# Reshaping a Nanobody Surface: A Case Study in Molecular Recognition

The target is a Lin1244/Lin1753 domain-containing protein from Bacteroidales, shown here as what may be a single domain. The binder is a nanobody, a single antibody domain that recognizes its partner mainly through three loops, CDR1 to CDR3.

Target sequence: MKKDAFYFPHDSNAKDDPKCVLLIDQLGCEGYGIYWILIEILREQPEYSYPIALLPSLAKRYGTTAKKFEDVIFKYCLFKIVDTSKGKYFYSNSLIDHICNQRNRLK

Starting binder sequence: QVQLQESGGGLVQAGGSLRLTCALSERAASLIILGWFRQPPGKEREFVASLFTWIGGTHYTDSVKGRFTISRDNAENTLYLQMNSLKTEDTAVYYCAAADSSEYEIPEAYDYWGQGTQVTVSS

Backbone model:
Amino acid sequence: MKKDAFYFPHDSNAKDDPKCVLLIDQLGCEGYGIYWILIEILREQPEYSYPIALLPSLAKRYGTTAKKFEDVIFKYCLFKIVDTSKGKYFYSNSLIDHICNQRNRLK
Amino acid sequence: QVQLQESGGGLVQAGGSLRLTCALSERAASLIILGWFRQPPGKEREFVASLFTWIGGTHYTDSVKGRFTISRDNAENTLYLQMNSLKTEDTAVYYCAAADSSEYEIPEAYDYWGQGTQVTVSS
């Protein structure tokens, strides 16, 4: 089992990704902040995914609306939805790709 | 080493069922995605189904949803494709594949492949 600490590589040009540019153009810095909150939450999960059903509680914790979280998750192709035995979860291709690249470099 | 080996192919009548098995080495079973692809006669290899190993999630191409089920047995390091309600269009060589990648539907994203098993569905 690989130990996942708080640290993970952050792409220095993440804000220049076309999907992130669109997110920032439409939802501003708040939307980009929500994106990174979501990435940090996903990084902390043992399976790098989080239940869609818990978004309302999550949004309340960060002082914003479930709608804004949903917009970031569903509208900008930054996250993917997957069906599991416990319901619908979301995950980040970008996060998974960073983990995959890390594993490949260590070969 | 990463090794994958398919079995379970054969001849089956339309409407029938077949279960494909892919034996996985320990290293193959630990990769991020496991998938099934197929190559129909005279066509390019196409995506069928995938399983993300650590999130337990699955994806299917539209033409097999509700008919095919991908699953695995962690204790036996075995990947399965249960194929029900088979159609002549399902005739193909079926391949299992694995990679450390998030691109589950792209054959070029998969680093390791089995040798293939023929499935033939007769009318």

Residues are numbered sequentially along each chain as shown, not by an antibody scheme. Both the structures and the verdicts below are computed, not measured in a laboratory; whether any of these designs binds in reality is unknown.

The target site is mixed in character. One helix offers Asn93, Ile96, Asp97, Ile99, Cys100, Arg103 and Asn104, so greasy side chains lie among polar and charged ones. Neighboring strands contribute Lys80, Val82, Asp83 and Tyr91, and loops add Glu47, Tyr48, Ser49, Thr84 and Lys107. The starting binder cannot be placed on this surface with confidence, so its individual contacts cannot be read. It serves as the first lead.

## Phe52 to Tyr

Position 52 of the binder lies in CDR2. The substitution keeps the aromatic ring of Phe52 and adds a polar hydroxyl. What the original ring touches is unclear.

On a quick pass, Phe52 to Tyr is predicted to hurt binding, and the lead is unchanged. The variant has no reliable placement either. Perhaps the added polarity suits this position poorly.

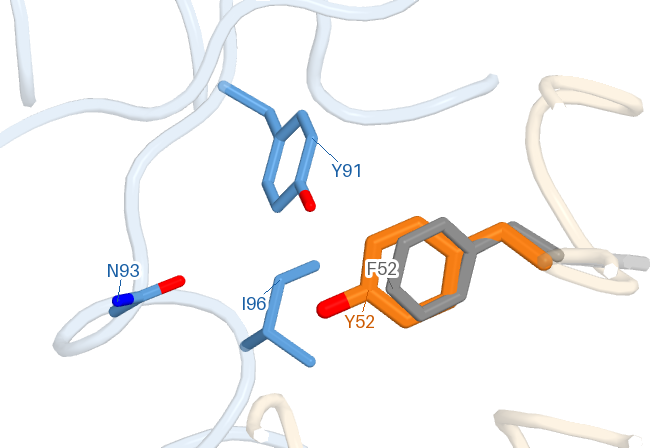
Close-up of binder Phe52 to Tyr (old side chain gray, new one orange), with target residues Tyr91, Asn93 and Ile96 in blue. Only one of the repeated predictions is pictured each time, with dashes for its possible hydrogen bonds; the text follows the consensus of the predictions, so the two can differ.

## Gly57 to His

Gly57, also in CDR2, has no side chain. Histidine introduces a sizeable polar ring. Again, the starting contacts are unresolved.

For binding to the target, Gly57 to His is predicted to be detrimental, so glycine stays. The pose remains uncertain; the bulk of histidine may be hard to accommodate.

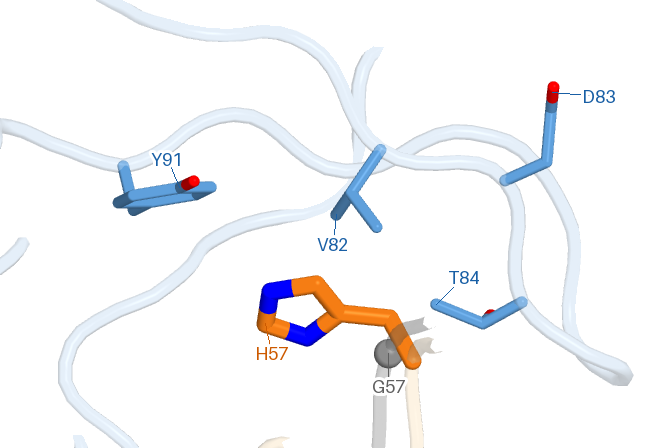
Close-up of binder Gly57 to His, with target residues Val82, Asp83, Thr84 and Tyr91.

## Asp100 to Phe

Asp100 sits in CDR3 and carries a negative charge. Phenylalanine replaces it with a large, uncharged aromatic ring. No contact of Asp100 can yet be assigned.

Honestly, the Asp100 to Phe variant looks like a step backward in the prediction, and it is set aside. Loss of the acid's charge is one possible reason, though no dependable pose supports it.

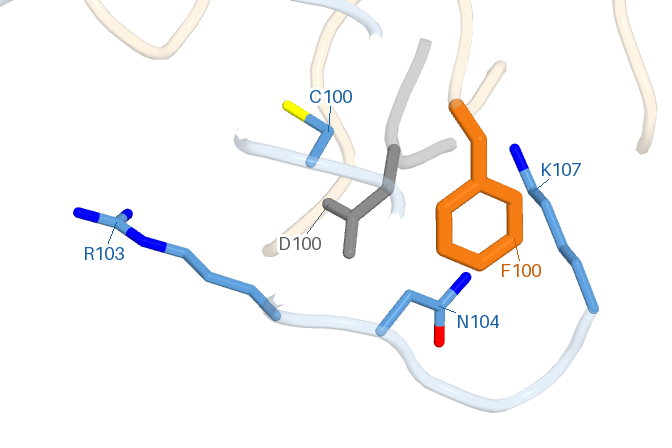
Close-up of binder Asp100 to Phe, with target residues Cys100, Arg103, Asn104 and Lys107.

## Gly57 to Glu, Ser102 to Pro and Glu103 to Thr

This variant places an acid at position 57 in CDR2, and changes two CDR3 neighbors: Ser102 becomes proline, and Glu103 gives up its charge for threonine. The earlier contacts of all three are unknown.

Relative to the current lead, the combination is predicted to weaken association with the target. The lead stands. Proline's rigidity may disturb CDR3, but the three effects cannot be separated.

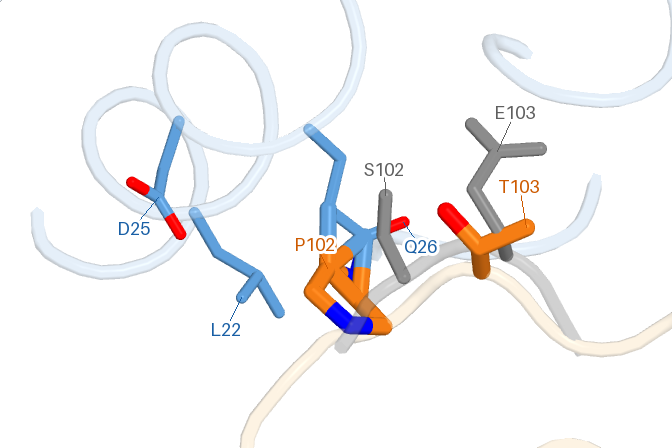
Close-up of binder Ser102 to Pro and Glu103 to Thr, the old binder laid onto the new pose, with target residues Leu22, Asp25 and Gln26.

## Ile32 to Trp

Ile32 lies in CDR1. The substitution exchanges a medium-sized greasy side chain for a much larger aromatic one. The contacts of Ile32 are unresolved.

Predicted binding, given Ile32 to Trp, rises, and this variant becomes the current lead. It also has a readable interface: Trp32 nestles against the target's Tyr48, Ile96, Ile99, Cys100 and Arg103. Its broad aromatic surface probably suits this largely greasy patch, and because the substitution stands alone, the gain belongs to it.

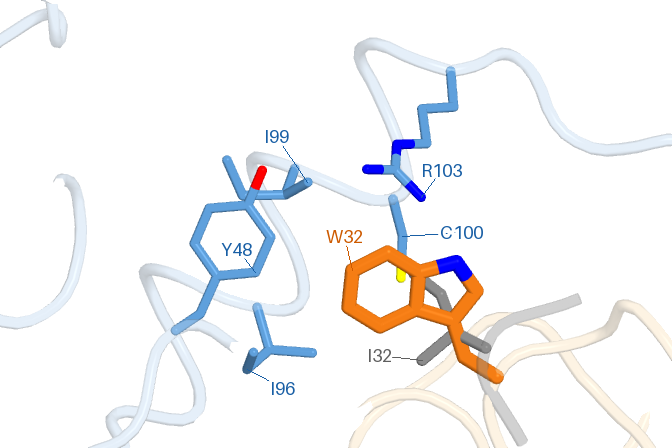
Close-up of binder Ile32 to Trp, with target residues Tyr48, Ile96, Ile99, Cys100 and Arg103.

## Thr58 to Asp, Glu103 to Asn and Tyr104 to Trp

In the current lead, Thr58 of CDR2 shares a backbone-to-backbone hydrogen bond with target Asp83. In CDR3, Glu103 lies near the like-charged Asp97, while Tyr104 only grazes Tyr91. The variant puts an acid at 58, a neutral amide at 103 and a larger aromatic at 104.

The prediction places this variant far below the current lead, which is retained. The confident pose is lost. Asp58 would bring a negative charge close to Asp83, a plausible source of repulsion, but no single substitution is isolated.

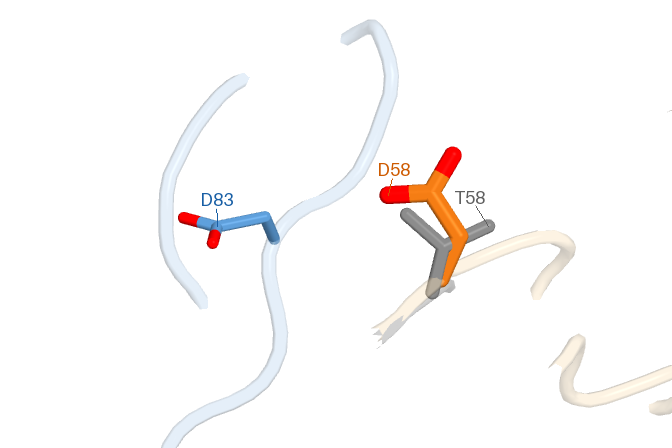
Close-up of binder Thr58 to Asp, with target residue Asp83.

## Trp54 to Met and Ser102 to Leu

Trp54 in CDR2 hydrogen-bonds to the backbone of target Glu47 and rests against Glu47 and Ile96. Ser102 in CDR3 hydrogen-bonds to Asn93 and Asp97 and touches Asn93 and Ile96. Methionine removes the aromatic ring system; leucine removes the hydroxyl.

On a quick pass, the pair is predicted to hurt binding badly, and neither substitution is kept. No trustworthy interface remains. Methionine and leucine cannot replace the side-chain hydrogen bonds, which may explain the loss, though the shares of the two are unknown.

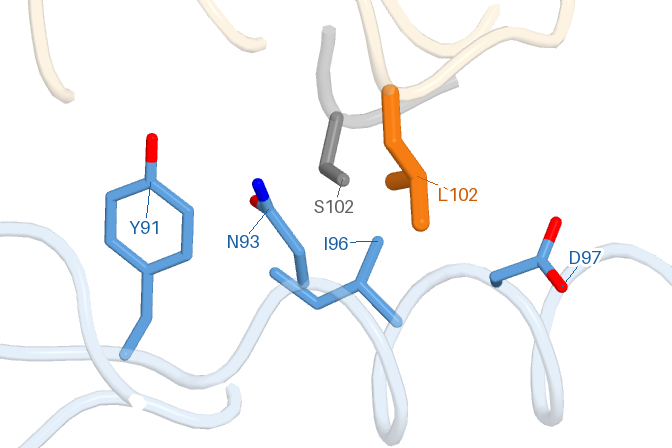
Close-up of binder Ser102 to Leu, with target residues Tyr91, Asn93, Ile96 and Asp97.

## Gly57 to Ser, Thr58 to Arg and Tyr112 to Trp

Gly57 lightly meets target Val82, Asp83 and Thr84, and Thr58 keeps its backbone hydrogen bond with Asp83. Tyr112, in CDR3, has no lasting contact. The variant adds a small hydroxyl at 57, a long positive side chain at 58 and a larger aromatic at 112.

For binding to the target, this trio is predicted to be detrimental; the lead carries on unchanged. The pose is no longer dependable. Arginine near Asp83 might look favorable by charge, so the known contacts do not explain the result.

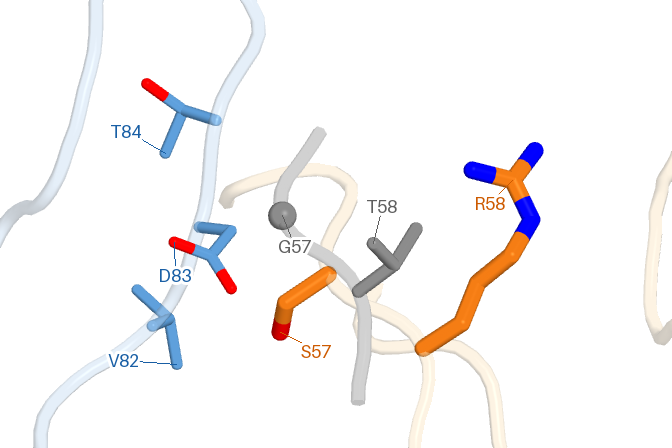
Close-up of binder Gly57 to Ser and Thr58 to Arg, with target residues Val82, Asp83 and Thr84.

## Trp32 to Pro and Tyr104 to Leu

Trp32 covers Tyr48, Ile96, Ile99, Cys100 and Arg103 on the target; Tyr104 has only a light touch on Tyr91. Here proline replaces the first aromatic and leucine the second.

Honestly, this variant looks like a large step backward in the prediction, and both aromatics stay. The interface can no longer be placed with confidence. Losing the broad surface of Trp32 is a likely contributor, though Tyr104 changes too.

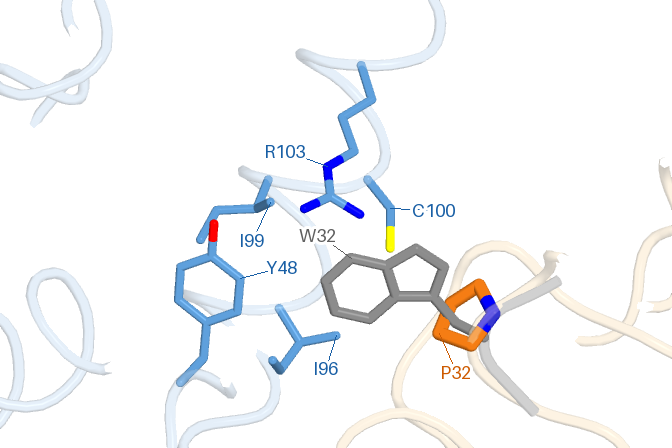
Close-up of binder Trp32 to Pro, with target residues Tyr48, Ile96, Ile99, Cys100 and Arg103.

## Phe52 to Leu, Gly56 to Leu and Gly57 to Ser

All three positions belong to CDR2. Phe52 lies against target Val82 and Tyr91, Gly56 has no steady contact, and Gly57 lightly meets Val82, Asp83 and Thr84. The variant carries a smaller greasy residue at 52, a larger one at 56 and a small polar one at 57.

Relative to the current lead, the combination is predicted to strengthen association with the target, and all three substitutions are carried forward. Leu52 keeps Tyr91 but leaves Val82; Leu56 still has no steady partner; Ser57 retains light contact with Val82 and Asp83. Elsewhere, the backbone of Ser30 gains a hydrogen bond to Arg103 and Asp100 now meets Arg103, while Trp54 and Ile55 lose contact with Glu47. With gains and losses mixed, the contacts do not fully explain the improvement.

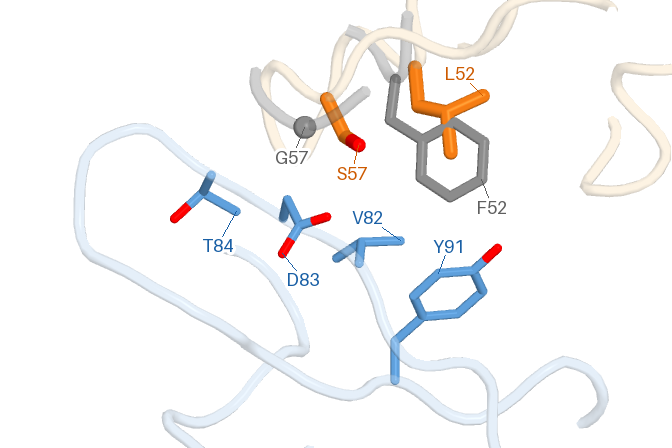
Close-up of binder Phe52 to Leu and Gly57 to Ser, with target residues Val82, Asp83, Thr84 and Tyr91.

## Ile55 to Leu and His59 to Val

Ile55 in CDR2 touches target Ser49 and Val82, and nearby His59 also rests on Val82. Leucine is the same size as isoleucine but differently branched; valine is smaller than histidine and nonpolar.

Predicted binding, given this pair, drops, so the lead keeps Ile55 and His59. Leu55 now meets Tyr91, and Val59 only skims Val82. Ser102 gains hydrogen bonds to Asn93, but Leu52 loses Tyr91 and Asp100 loses contacts with Arg103 and Asn104. Those losses may outweigh the gains; neither substitution can be singled out.

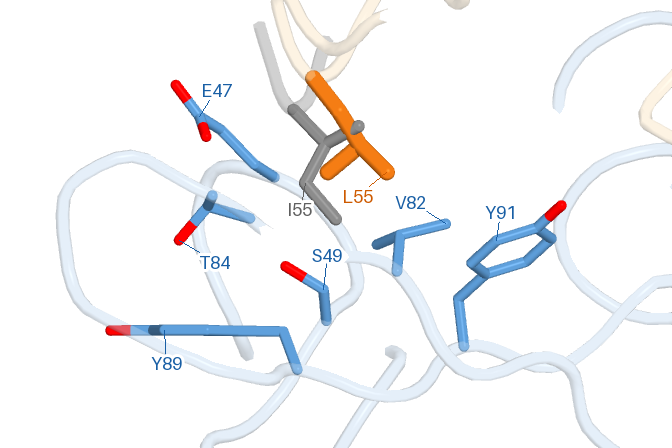
Close-up of binder Ile55 to Leu, with target residues Glu47, Ser49, Val82, Thr84, Tyr89 and Tyr91.

## His59 to Val and Ser102 to Gly

His59 rests on target Val82, while Ser102 touches Ile96 and hydrogen-bonds to Asp97. The variant places valine at 59 and strips the side chain from 102.

The prediction places this variant above the current lead, and both substitutions are carried forward. Val59 retains only slight contact with Val82. Gly102 now hydrogen-bonds through its backbone to Tyr91 and Asn93. Trp54 regains Glu47, Ile55 reaches Tyr91, and Ser57 hydrogen-bonds to the backbone of Asp83, although Ser30 and Asp100 lose Arg103. The absence of a side chain at 102 may let the backbone come closer, but the pair shares the credit.

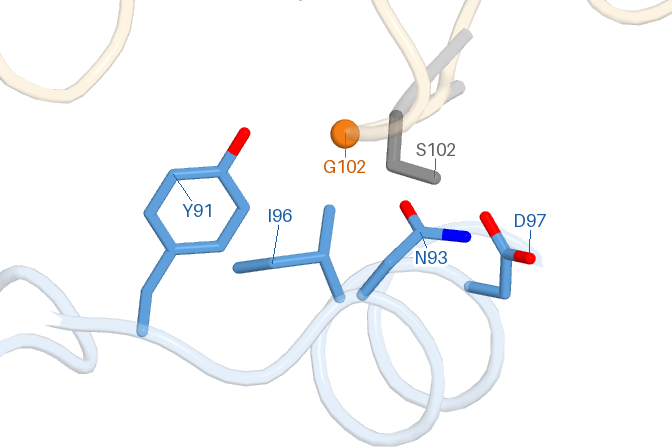
Close-up of binder Ser102 to Gly, with target residues Tyr91, Asn93, Ile96 and Asp97.

## Leu31 to Pro

Leu31 in CDR1 has no steady contact with the target. Proline is more rigid and slightly smaller.

On a quick pass, Leu31 to Pro is predicted to be binding-neutral, and the lead keeps leucine. Pro31 makes no steady contact either, which fits the small effect.

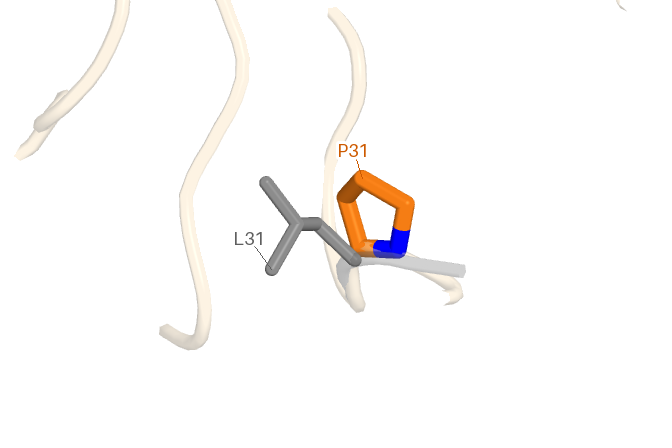
Close-up of binder Leu31 to Pro, with no target residue near enough to be drawn.

## Arg27 to Glu, Gly102 to Trp and Glu103 to Thr

Arg27 in CDR1 lies near the like-charged target Lys107. In CDR3, the backbone of Gly102 hydrogen-bonds to Tyr91 and Asn93, while Glu103 forms a salt bridge with Lys80 and a backbone hydrogen bond to Asn93. The variant reverses the charge at 27, adds a very large side chain at 102 and removes the charge at 103.

For binding to the target, the trio is predicted to be strongly detrimental, and none of it is kept. No reliable pose remains. Threonine cannot form the salt bridge with Lys80, a probable cost, but tryptophan's bulk may matter as well.

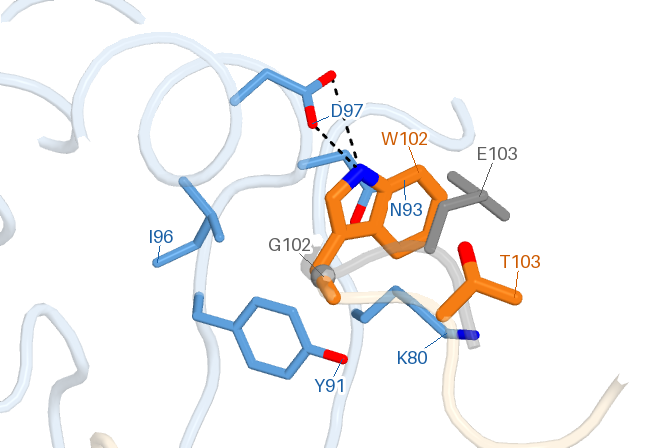
Close-up of binder Gly102 to Trp and Glu103 to Thr, with target residues Lys80, Tyr91, Asn93, Ile96 and Asp97.

## Trp32 to Gln, Ser57 to Lys and Asp100 to Pro

Trp32 still covers its patch of Tyr48, Ile96, Ile99, Cys100 and Arg103. Ser57 touches Val82 and hydrogen-bonds to the backbone of Asp83, and Asp100 lies against Cys100. The variant brings a polar amide to 32, a long positive chain to 57 and a rigid ring to 100.

Honestly, this variant looks like a large step backward in the prediction, and the lead is unchanged. The interface is not confidently recovered. Glutamine lacks tryptophan's aromatic surface, a likely part of the loss, though the other two substitutions may also contribute.

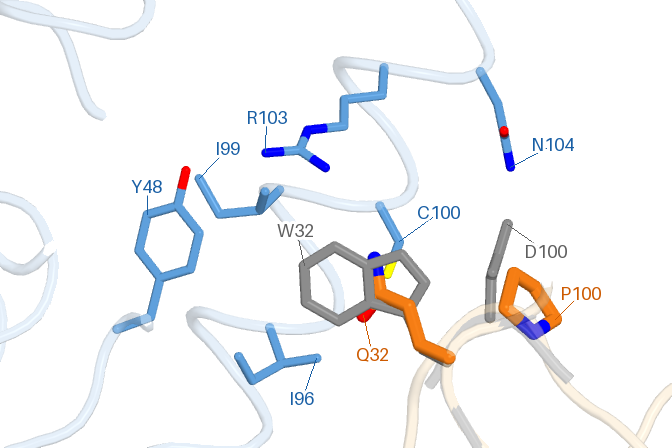
Close-up of binder Trp32 to Gln and Asp100 to Pro, the variant laid onto the earlier design's pose, with target residues Tyr48, Ile96, Ile99, Cys100, Arg103 and Asn104.

## Ala28 to Thr and Ile55 to Leu

Ala28 in CDR1 has no steady contact; Ile55 touches target Glu47 and Tyr91. Threonine adds a hydroxyl at 28, and leucine changes the branching at 55.

Relative to the current lead, the pair is predicted not to alter association with the target, so the lead stays as it is. Thr28 remains without a steady partner. Leu55 keeps Tyr91 but loses Glu47, Ser57 loses Val82, and Glu103 gains contact with Lys80 and Asn93. These modest exchanges may cancel out.

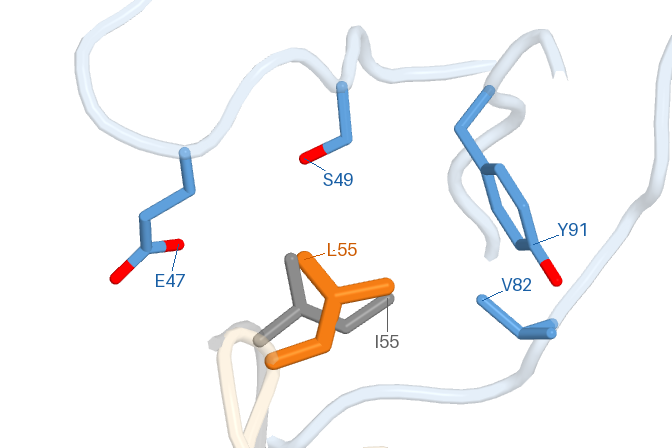
Close-up of binder Ile55 to Leu, with target residues Glu47, Ser49, Val82 and Tyr91.

## Leu56 to Gly and Ile106 to Arg

Neither Leu56 in CDR2 nor Ile106 in CDR3 has a steady contact. The variant removes the side chain at 56 and introduces a positive charge at 106.

Predicted binding, given this pair, stays level, and the lead is retained. Both new residues also lack steady contacts; Ser57 loses its touch on Val82. Both positions probably lie outside the working interface.

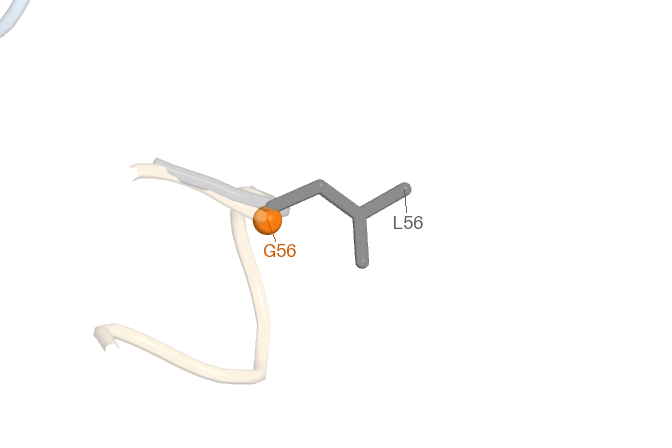
Close-up of binder Leu56 to Gly, with no target residue near enough to be drawn.

## The final design

The overall best is the variant that introduced Val59 and Gly102 on top of Trp32, Leu52, Leu56 and Ser57. Its predicted binding is far better than that of the starting binder, and its modelled interface is moderately confident.

Final binder sequence: QVQLQESGGGLVQAGGSLRLTCALSERAASLWILGWFRQPPGKEREFVASLLTWILSTVYTDSVKGRFTISRDNAENTLYLQMNSLKTEDTAVYYCAAADSGEYEIPEAYDYWGQGTQVTVSS

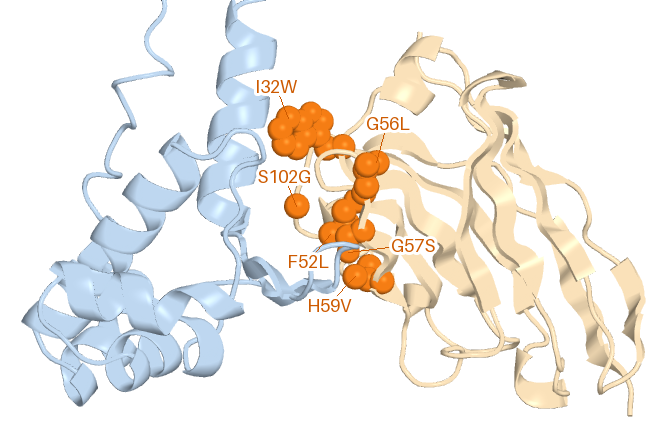
The whole final complex, with the target in pale blue, the binder in pale orange and the side chains that differ from the start as orange spheres.

## What this target wants from a binder

The predictions favor a large aromatic at binder position 32, set against the target's Tyr48, Ile96, Ile99, Cys100 and Arg103. This is the clearest lesson, since tryptophan improves the prediction on its own; proline and glutamine fare much worse, though always in company.

Trp54 appears to be a second anchor, joining contact with Ile96 and Tyr91 to a hydrogen bond with the backbone of Glu47. Around it, CDR2 favors modest side chains: leucine at 52, isoleucine or possibly leucine at 55, and serine at 57, where histidine alone is unfavorable and glutamate and lysine appear only in losing combinations. Thr58 is best left alone, as both charged replacements belong to weaker variants.

In CDR3, the predictions favor glycine at 102, where the backbone meets Tyr91 and Asn93; proline, leucine and tryptophan all occur in poorer combinations. Glu103 suits Lys80, and replacements without its charge coincide with losses. Asp100 is worth keeping, since phenylalanine alone is unfavorable there. Tyr104, which rests on Lys80 in the final model, also has no successful replacement, although none was tested alone.

Positions 28, 31, 56 and 106 seem tolerant and offer little leverage. The advice, then, is to preserve the aromatic anchors, keep position 102 small, match Lys80 with an acid, and avoid bulk or charge at 57 and charge at 58. Where substitutions arrived together, these remain expectations to test one at a time.